# A helical minibinder against a Nitrospirota PilZ domain protein

The binder covered a strand surface and the adjoining loops of a PilZ domain-containing protein from a Nitrospirota bacterium. Aromatic side chains lay across the strands, bordered by polar and charged residues. The starting design, 70 residues long, rested two helices on this surface.

Target sequence: MREELRSTSAEEEALMDLRKIPRIRVHFRSFFSTSHQDGEGAVTDLSTKGCKIVSDRLVQPNTELEVWFFLPDHDRPLKVQLAEVRWTWGRDFGLEFLTMRSEDRDRIGQVLQDQEIGPRV

Starting design: QEEEEEEEERERRHRRRLALADAAVDRLVRLTRAARREAAGSGLSRREINEAAAEIVDRVLRELRRRLAQ

The predicted pose of the binder on its target:
């Protein structure tokens, strides 16, 4: 699945330009919980629809989980009520967000904007 | 019946783990809010304050991990 994403065609490129939500590089701590195990990891890529996590815990594709993101400039973690593992590669796995409160969805949007512009110090 | 009992036990364990996680998040929120209020009078930069908050996250997650291993 991840290997297929590096493959490019004219149709995929056009769709990505029109429909893909921007993905940015981040570095947030995370905690996640499945029916079988819990784990922590680092969020390394983020969009409004999903993210990549690096973790010592191995997960399998199609695993459902709850996940919290701990943002450095916010008191309250972001929570995704339901996400699904779409792919795995070594210690990396990708999530698609399935259920999230609108408040948390808006906060992800703000994180993406802040990272693109950069916070003022 | 055995499958049903195993699934129920897994669900009970999962609910307990989620309850521990919720409690840890509540504690984290209280601790980070207190730290930010204290730092607001200290002259620390926004970056320094965020680094201190990240250390609180680390401590809370380590404690949660210990509780979950029990």
């Amino acid at each position: 699945m991840r290997e297929e994403l590096r493959s490019t065609s004219a149709e995929e490129e056009a769709l990505m330009d029109l429909r893909k939500i921007p993905r940015i590089r981040v570095h947030f701590r995370s905690f996640f919980s499945t029916s079988h195990q819990d784990g922590e990891g680092a969020v390394t890529d983020l969009s409004t629809k999903g993210c990549k996590i690096v973790s010592d815990r191995l997960v399998q594709p199609n695993t459902e989980l709850e996940v919290w993101f701990f943002l450095p400039d916010h008191d309250r973690p972001l929570k995704v009520q339901l996400a699904e593992v779409r792919w795995t590669w070594g210690r990396d796995f990708g999530l698609e967000f399935l259920t999230m409160r609108s408040e948390d969805r808006d906060r992800i949007g703000q994180v993406l904007q802040d990272q693109e512009i950069g916070p003022r110090v | 019946q055995e499958e049903e009992e195993e699934e129920e036990e897994r669900e009970r364990r999962h609910r307990r783990r989620l309850a521990l996680a919720d409690a840890a998040v509540d504690r984290l929120v209280r601790l980070t809010r207190a730290a930010r209020r204290e730092a607001a009078g200290s002259g620390l930069s926004r970056r320094e304050i965020n680094e201190a908050a990240a250390e609180i996250v680390d401590r809370v997650l380590r404690e949660l991990r210990r509780r979950l291993a029990q």

All structures and binding effects here came from prediction, and none were measured in a laboratory. Each round made swaps in the working design, the best binder up to that point, and was compared with it.

## R65Y

Binder R65, on helix 2, formed a salt bridge with target E40. With R65Y, the binder was predicted to fall far short of the working design. No reliable complex emerged, possibly because tyrosine could not supply the positive charge.

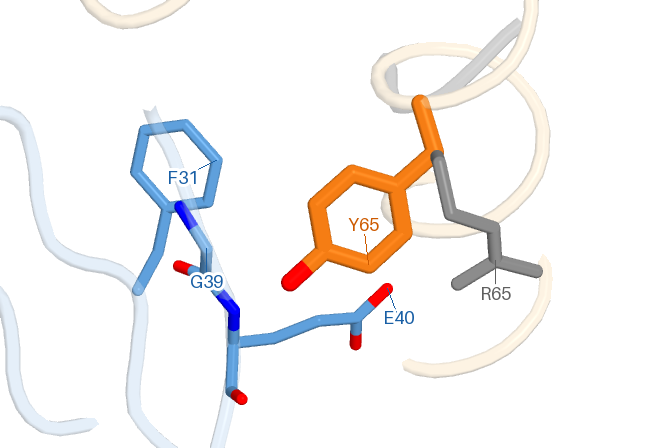
R65Y overlaid on the earlier pose near target F31, G39 and E40, with the old side chain gray, the new one orange and target residues blue. Here and below, any dashes link polar atoms that lie close in one sampled model; the discussion ignores those that don't recur across predictions.

## R10Q

On helix 1, binder R10 packed against target H36 and hydrogen-bonded to it. Introducing R10Q sharply decreased predicted affinity. The binding pose became uncertain; glutamine can hydrogen-bond, but may have lacked the reach.

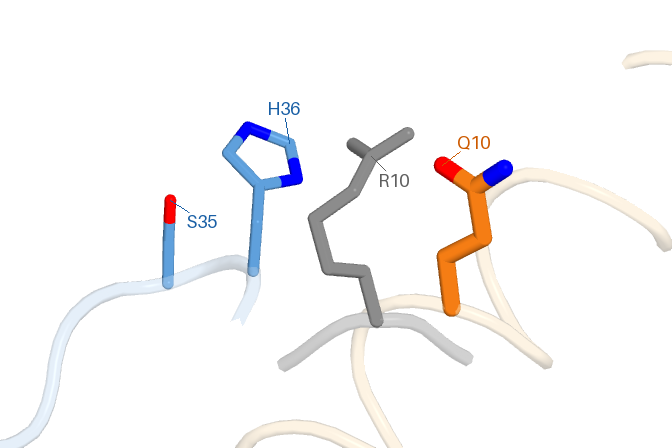
R10Q beside target S35 and H36.

## A21T + L61Y + R65K

Binder A21 touched target F31 and W68, L61 lay against R29, F31 and F70, and R65 paired with E40. The variant was modelled to bind far less tightly than the working design. It had no dependable pose. Larger, more polar residues may have disturbed the aromatic patch, though no single swap could be blamed.

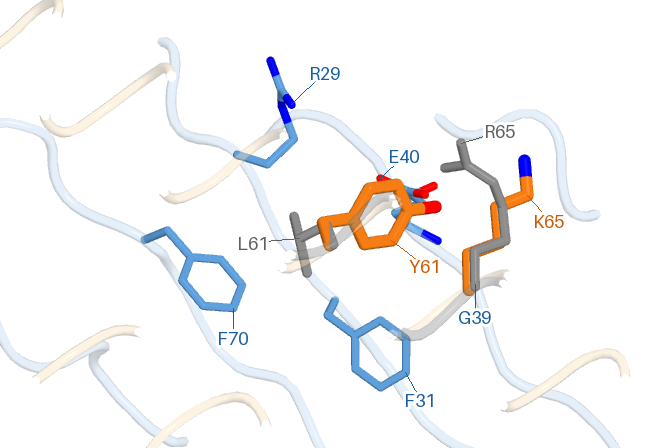
L61Y and R65K overlaid on the earlier pose near target R29, F31, E40 and F70.

## V29R

Binder V29, on helix 1, packed against target R76. V29R greatly underperformed the working design in the prediction. The binder could not be placed reliably, plausibly because the swap set one positive charge against another.

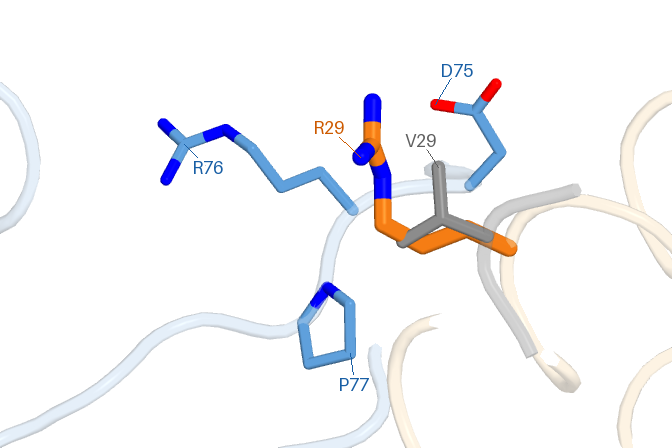
V29R beside target D75, R76 and P77.

## R36N

Binder R36 hydrogen-bonded to the backbone of target P72 and leaned on D73. Introducing R36N caused a large drop in computed affinity. No clear binding arrangement remained. Short, neutral asparagine probably suited this acidic loop less well.

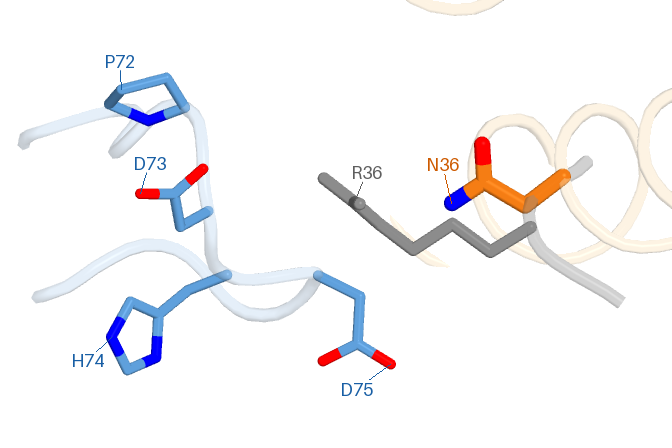
R36N beside the target loop from P72 to D75.

## V25I + E55A + V57Q

Binder V25 sat on target W68 and P77, E55 made no lasting target contact, and V57 touched R29 and F70. The variant was predicted to bind more tightly, and it became the working design.

I25 added contact with target F70, Q57 kept F70 but left R29, and A55 stayed clear of the target. Binder R36 lost its hydrogen bond to P72, and N50 stopped packing on D73. Isoleucine's extra carbon may have filled the aromatic patch better, but the gain belonged to the swaps as a group.

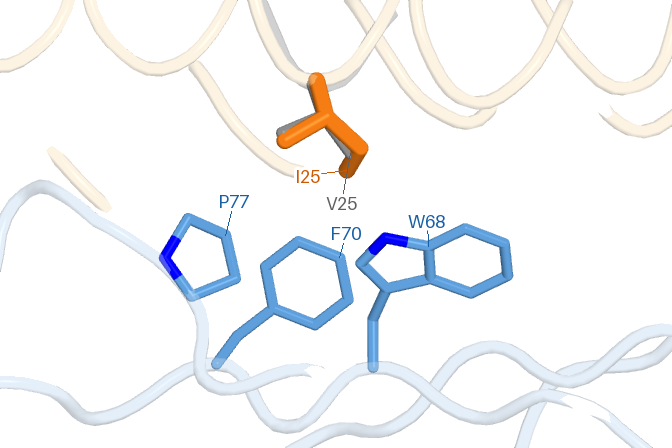
V25I beside target W68, F70 and P77.

## L18F + D22N + I25T

Along helix 1, L18 touched target E66, D22 now formed a salt bridge with K79, and I25 covered W68, F70 and P77. This combination was computed to perform far below the working design. Its pose was unresolved. Added bulk at 18, lost charge at 22 or polarity at 25 could each have contributed.

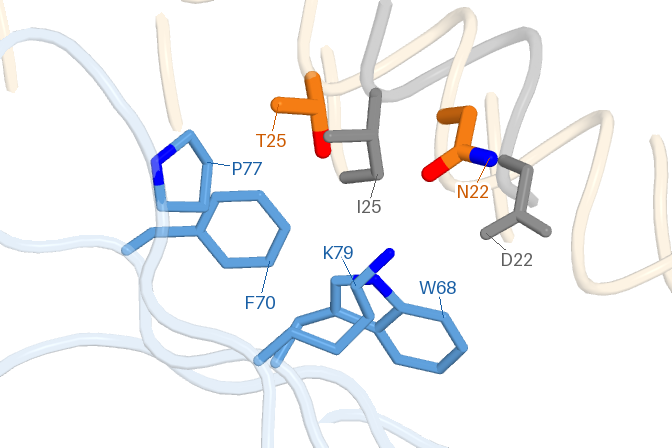
D22N and I25T beside target W68, F70, P77 and K79.

## R10H + I25V + L64I

Binder R10 held target S35 and H36, I25 lay on W68, F70 and P77, and L64 touched F31. Introducing these swaps greatly reduced predicted affinity.

The binder shifted. H10 packed on target S35 and bonded to its backbone, V25 retained only P77, and I64 touched F31 and W68. Binder R17 lost its hold on T34 and D38. Fresh contacts from binder L18, Q57 and V60 apparently did not compensate, and the swaps' separate effects remained unknown.

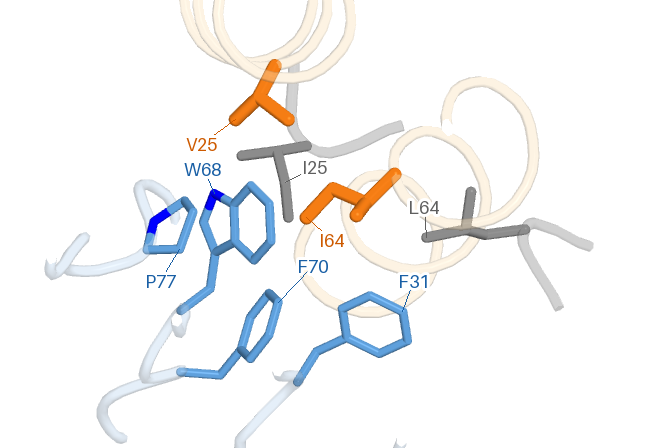
I25V and L64I beside target F31, W68, F70 and P77.

## Q57R

Binder Q57, on helix 2, rested on target F70. The Q57R variant was expected to bind much less tightly than the working design. It gave no trustworthy pose. Valine and glutamine had both been accommodated, so arginine's length or repulsion from nearby target R29 was a likely cause.

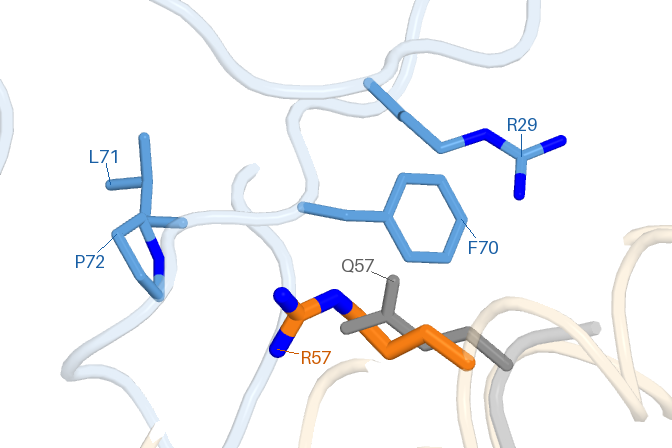
Q57R beside target R29, F70, L71 and P72.

## D22E

Binder D22 formed a salt bridge with target K79. D22E outperformed the working design in the prediction and was carried forward.

Glutamate kept the bridge and also packed on target W68, which seemingly outweighed its closeness to the like-charged E66. Elsewhere, binder R17 gained contact with Q37, A21 with F31, and R36 regained its bond to P72.

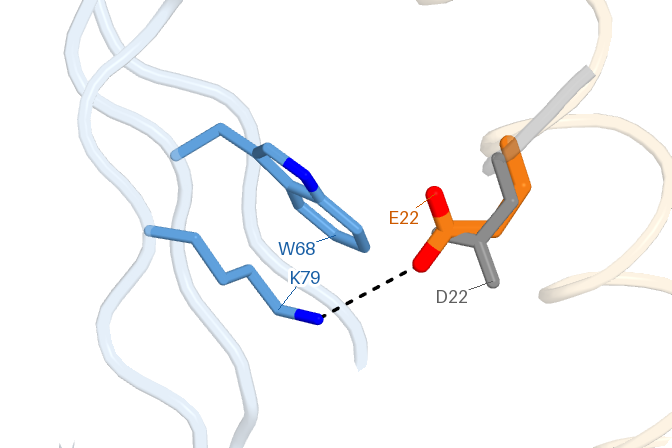
D22E beside target W68 and K79.

## L61F

Binder L61 lay against target R29, F31 and F70. Introducing L61F lowered modelled affinity substantially. Phenylalanine kept those neighbours and added E40, so the contacts did not explain the loss. A rigid ring may simply have fitted less well than leucine.

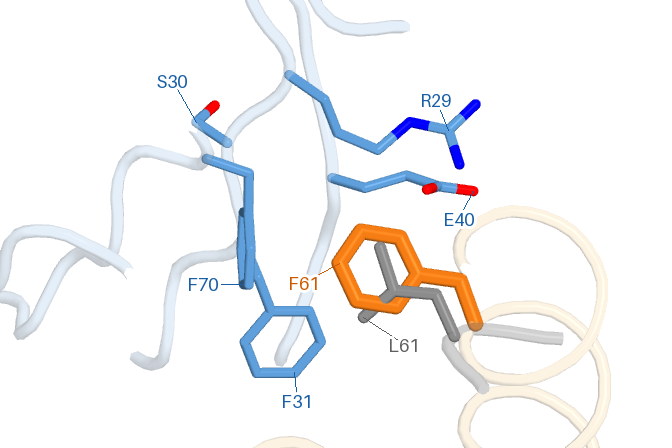
L61F beside target R29, F31, E40 and F70.

## L61K

The same leucine, packed on target R29, F31 and F70, was swapped for lysine. The variant was predicted to bind far more weakly than the working design. No convincing pose was found, perhaps because a positive charge now sat among aromatic rings and next to R29.

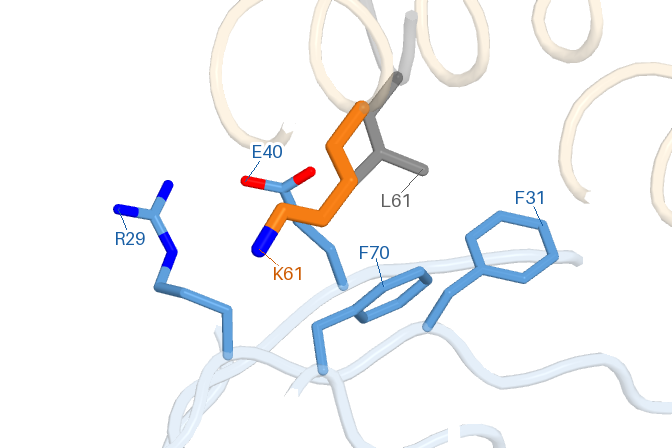
L61K beside target R29, F31, E40 and F70.

## A54S

Binder A54, on helix 2, had no persistent target contact. A54S was computed to perform about like the working design and was not kept. Serine only grazed target R29, while binder L61 picked up E40. The position was probably too peripheral for this small change to matter.

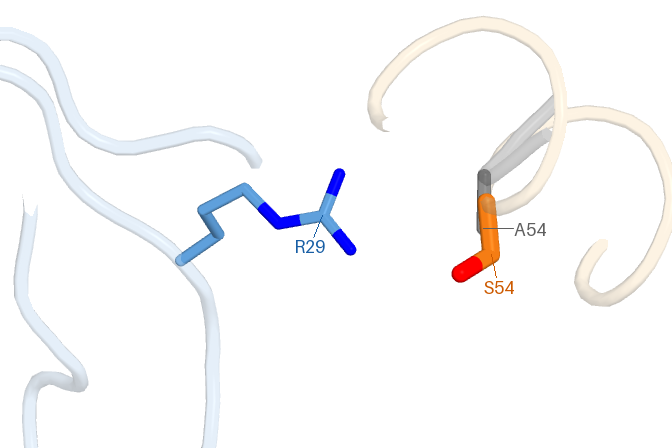
A54S beside target R29.

## R17H

Binder R17 hydrogen-bonded to target S33 and the backbone of T34 and S35, touched Q37 and formed a salt bridge with D38. Introducing R17H left predicted affinity essentially unchanged, and arginine stayed.

Histidine packed on and hydrogen-bonded to D38 alone. Binder A21 moved from F31 to W68, and L61 gained E40. Arginine's wider network was apparently worth less than its extent suggested.

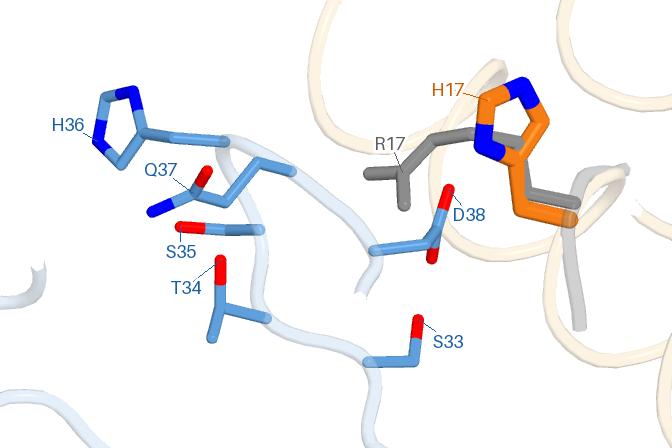
R17H beside the target stretch from S33 to D38.

## L68I

Binder L68, near the end of helix 2, touched target F31 and D38. The L68I variant was modelled to bind more tightly and became the working design.

Isoleucine touched only D38. Binder L61 gained E40, while A21 lost F31 and R36 lost its bond to P72. These contacts offered no clear reason for the gain.

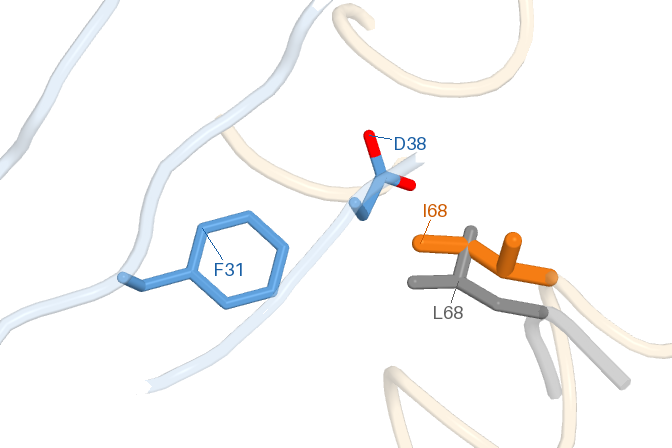
L68I beside target F31 and D38.

## I68V

Binder I68 packed on target D38. I68V fell far behind the working design in the prediction.

Valine still touched D38, but binder L28 lost P77 and L61 lost E40. N50 traded its hydrogen bond to D73 for packing, and R36 and Q57 gained bonds to the target backbone. Since leucine and isoleucine both fared better, valine may have been too small to keep the helices seated.

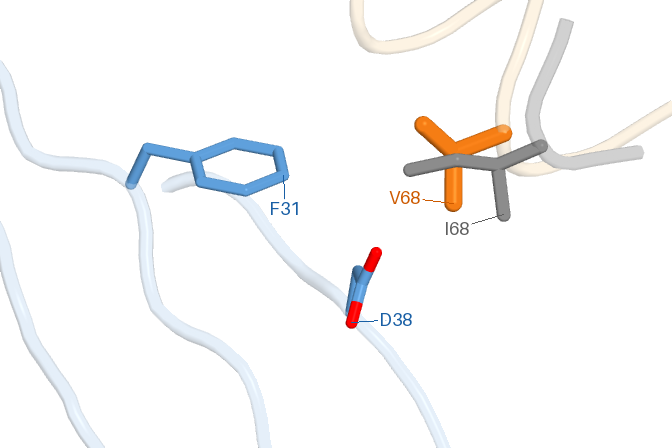
I68V beside target F31 and D38.

## The resulting design

The best design carried D22E + V25I + E55A + V57Q + L68I. It had a confidently modelled interface and was predicted to bind far better than the start.

Final sequence: QEEEEEEEERERRHRRRLALAEAAIDRLVRLTRAARREAAGSGLSRREINEAAAAIQDRVLRELRRRIAQ

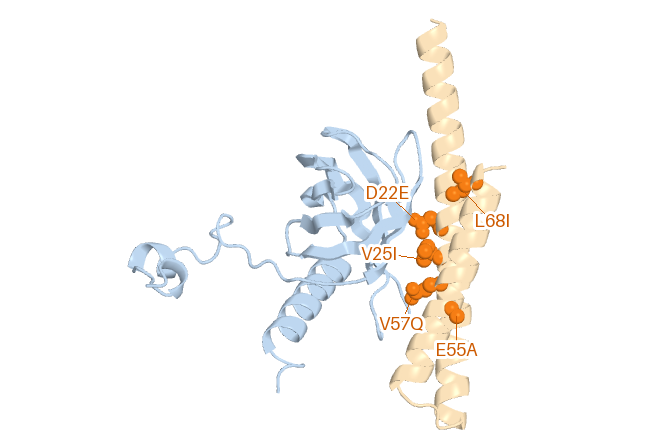
The whole final complex, with the target pale blue, the binder pale orange and side chains that differ from the start as orange spheres.

## What this target wants from a binder

The predictions favored aliphatic side chains over target F31, W68, F70 and P77, supplied by binder A21, I25, L28, L61 and L64. Leucine at 61 beat both phenylalanine and lysine. Isoleucine at 25 and glutamine at 57 were supported only as part of a combination. At binder position 68, isoleucine led leucine, and valine did much worse.

Around that patch, the predictions favored long polar side chains: binder R10 at target H36, E22 at K79 and W68, and R36 at D73 and D75. Binder R33, R46 and D58 made further salt bridges but were never varied. Arginine at 65 was preferred to tyrosine early on, although its bridge to E40 was absent from the final model. Position 17 tolerated histidine, and 54 tolerated serine.

The swaps to avoid, by these predictions, were short neutral replacements for binder R10 or R36, a ring at 61, and positive charge at 29, 57 or 61, close to the target's own R76 and R29.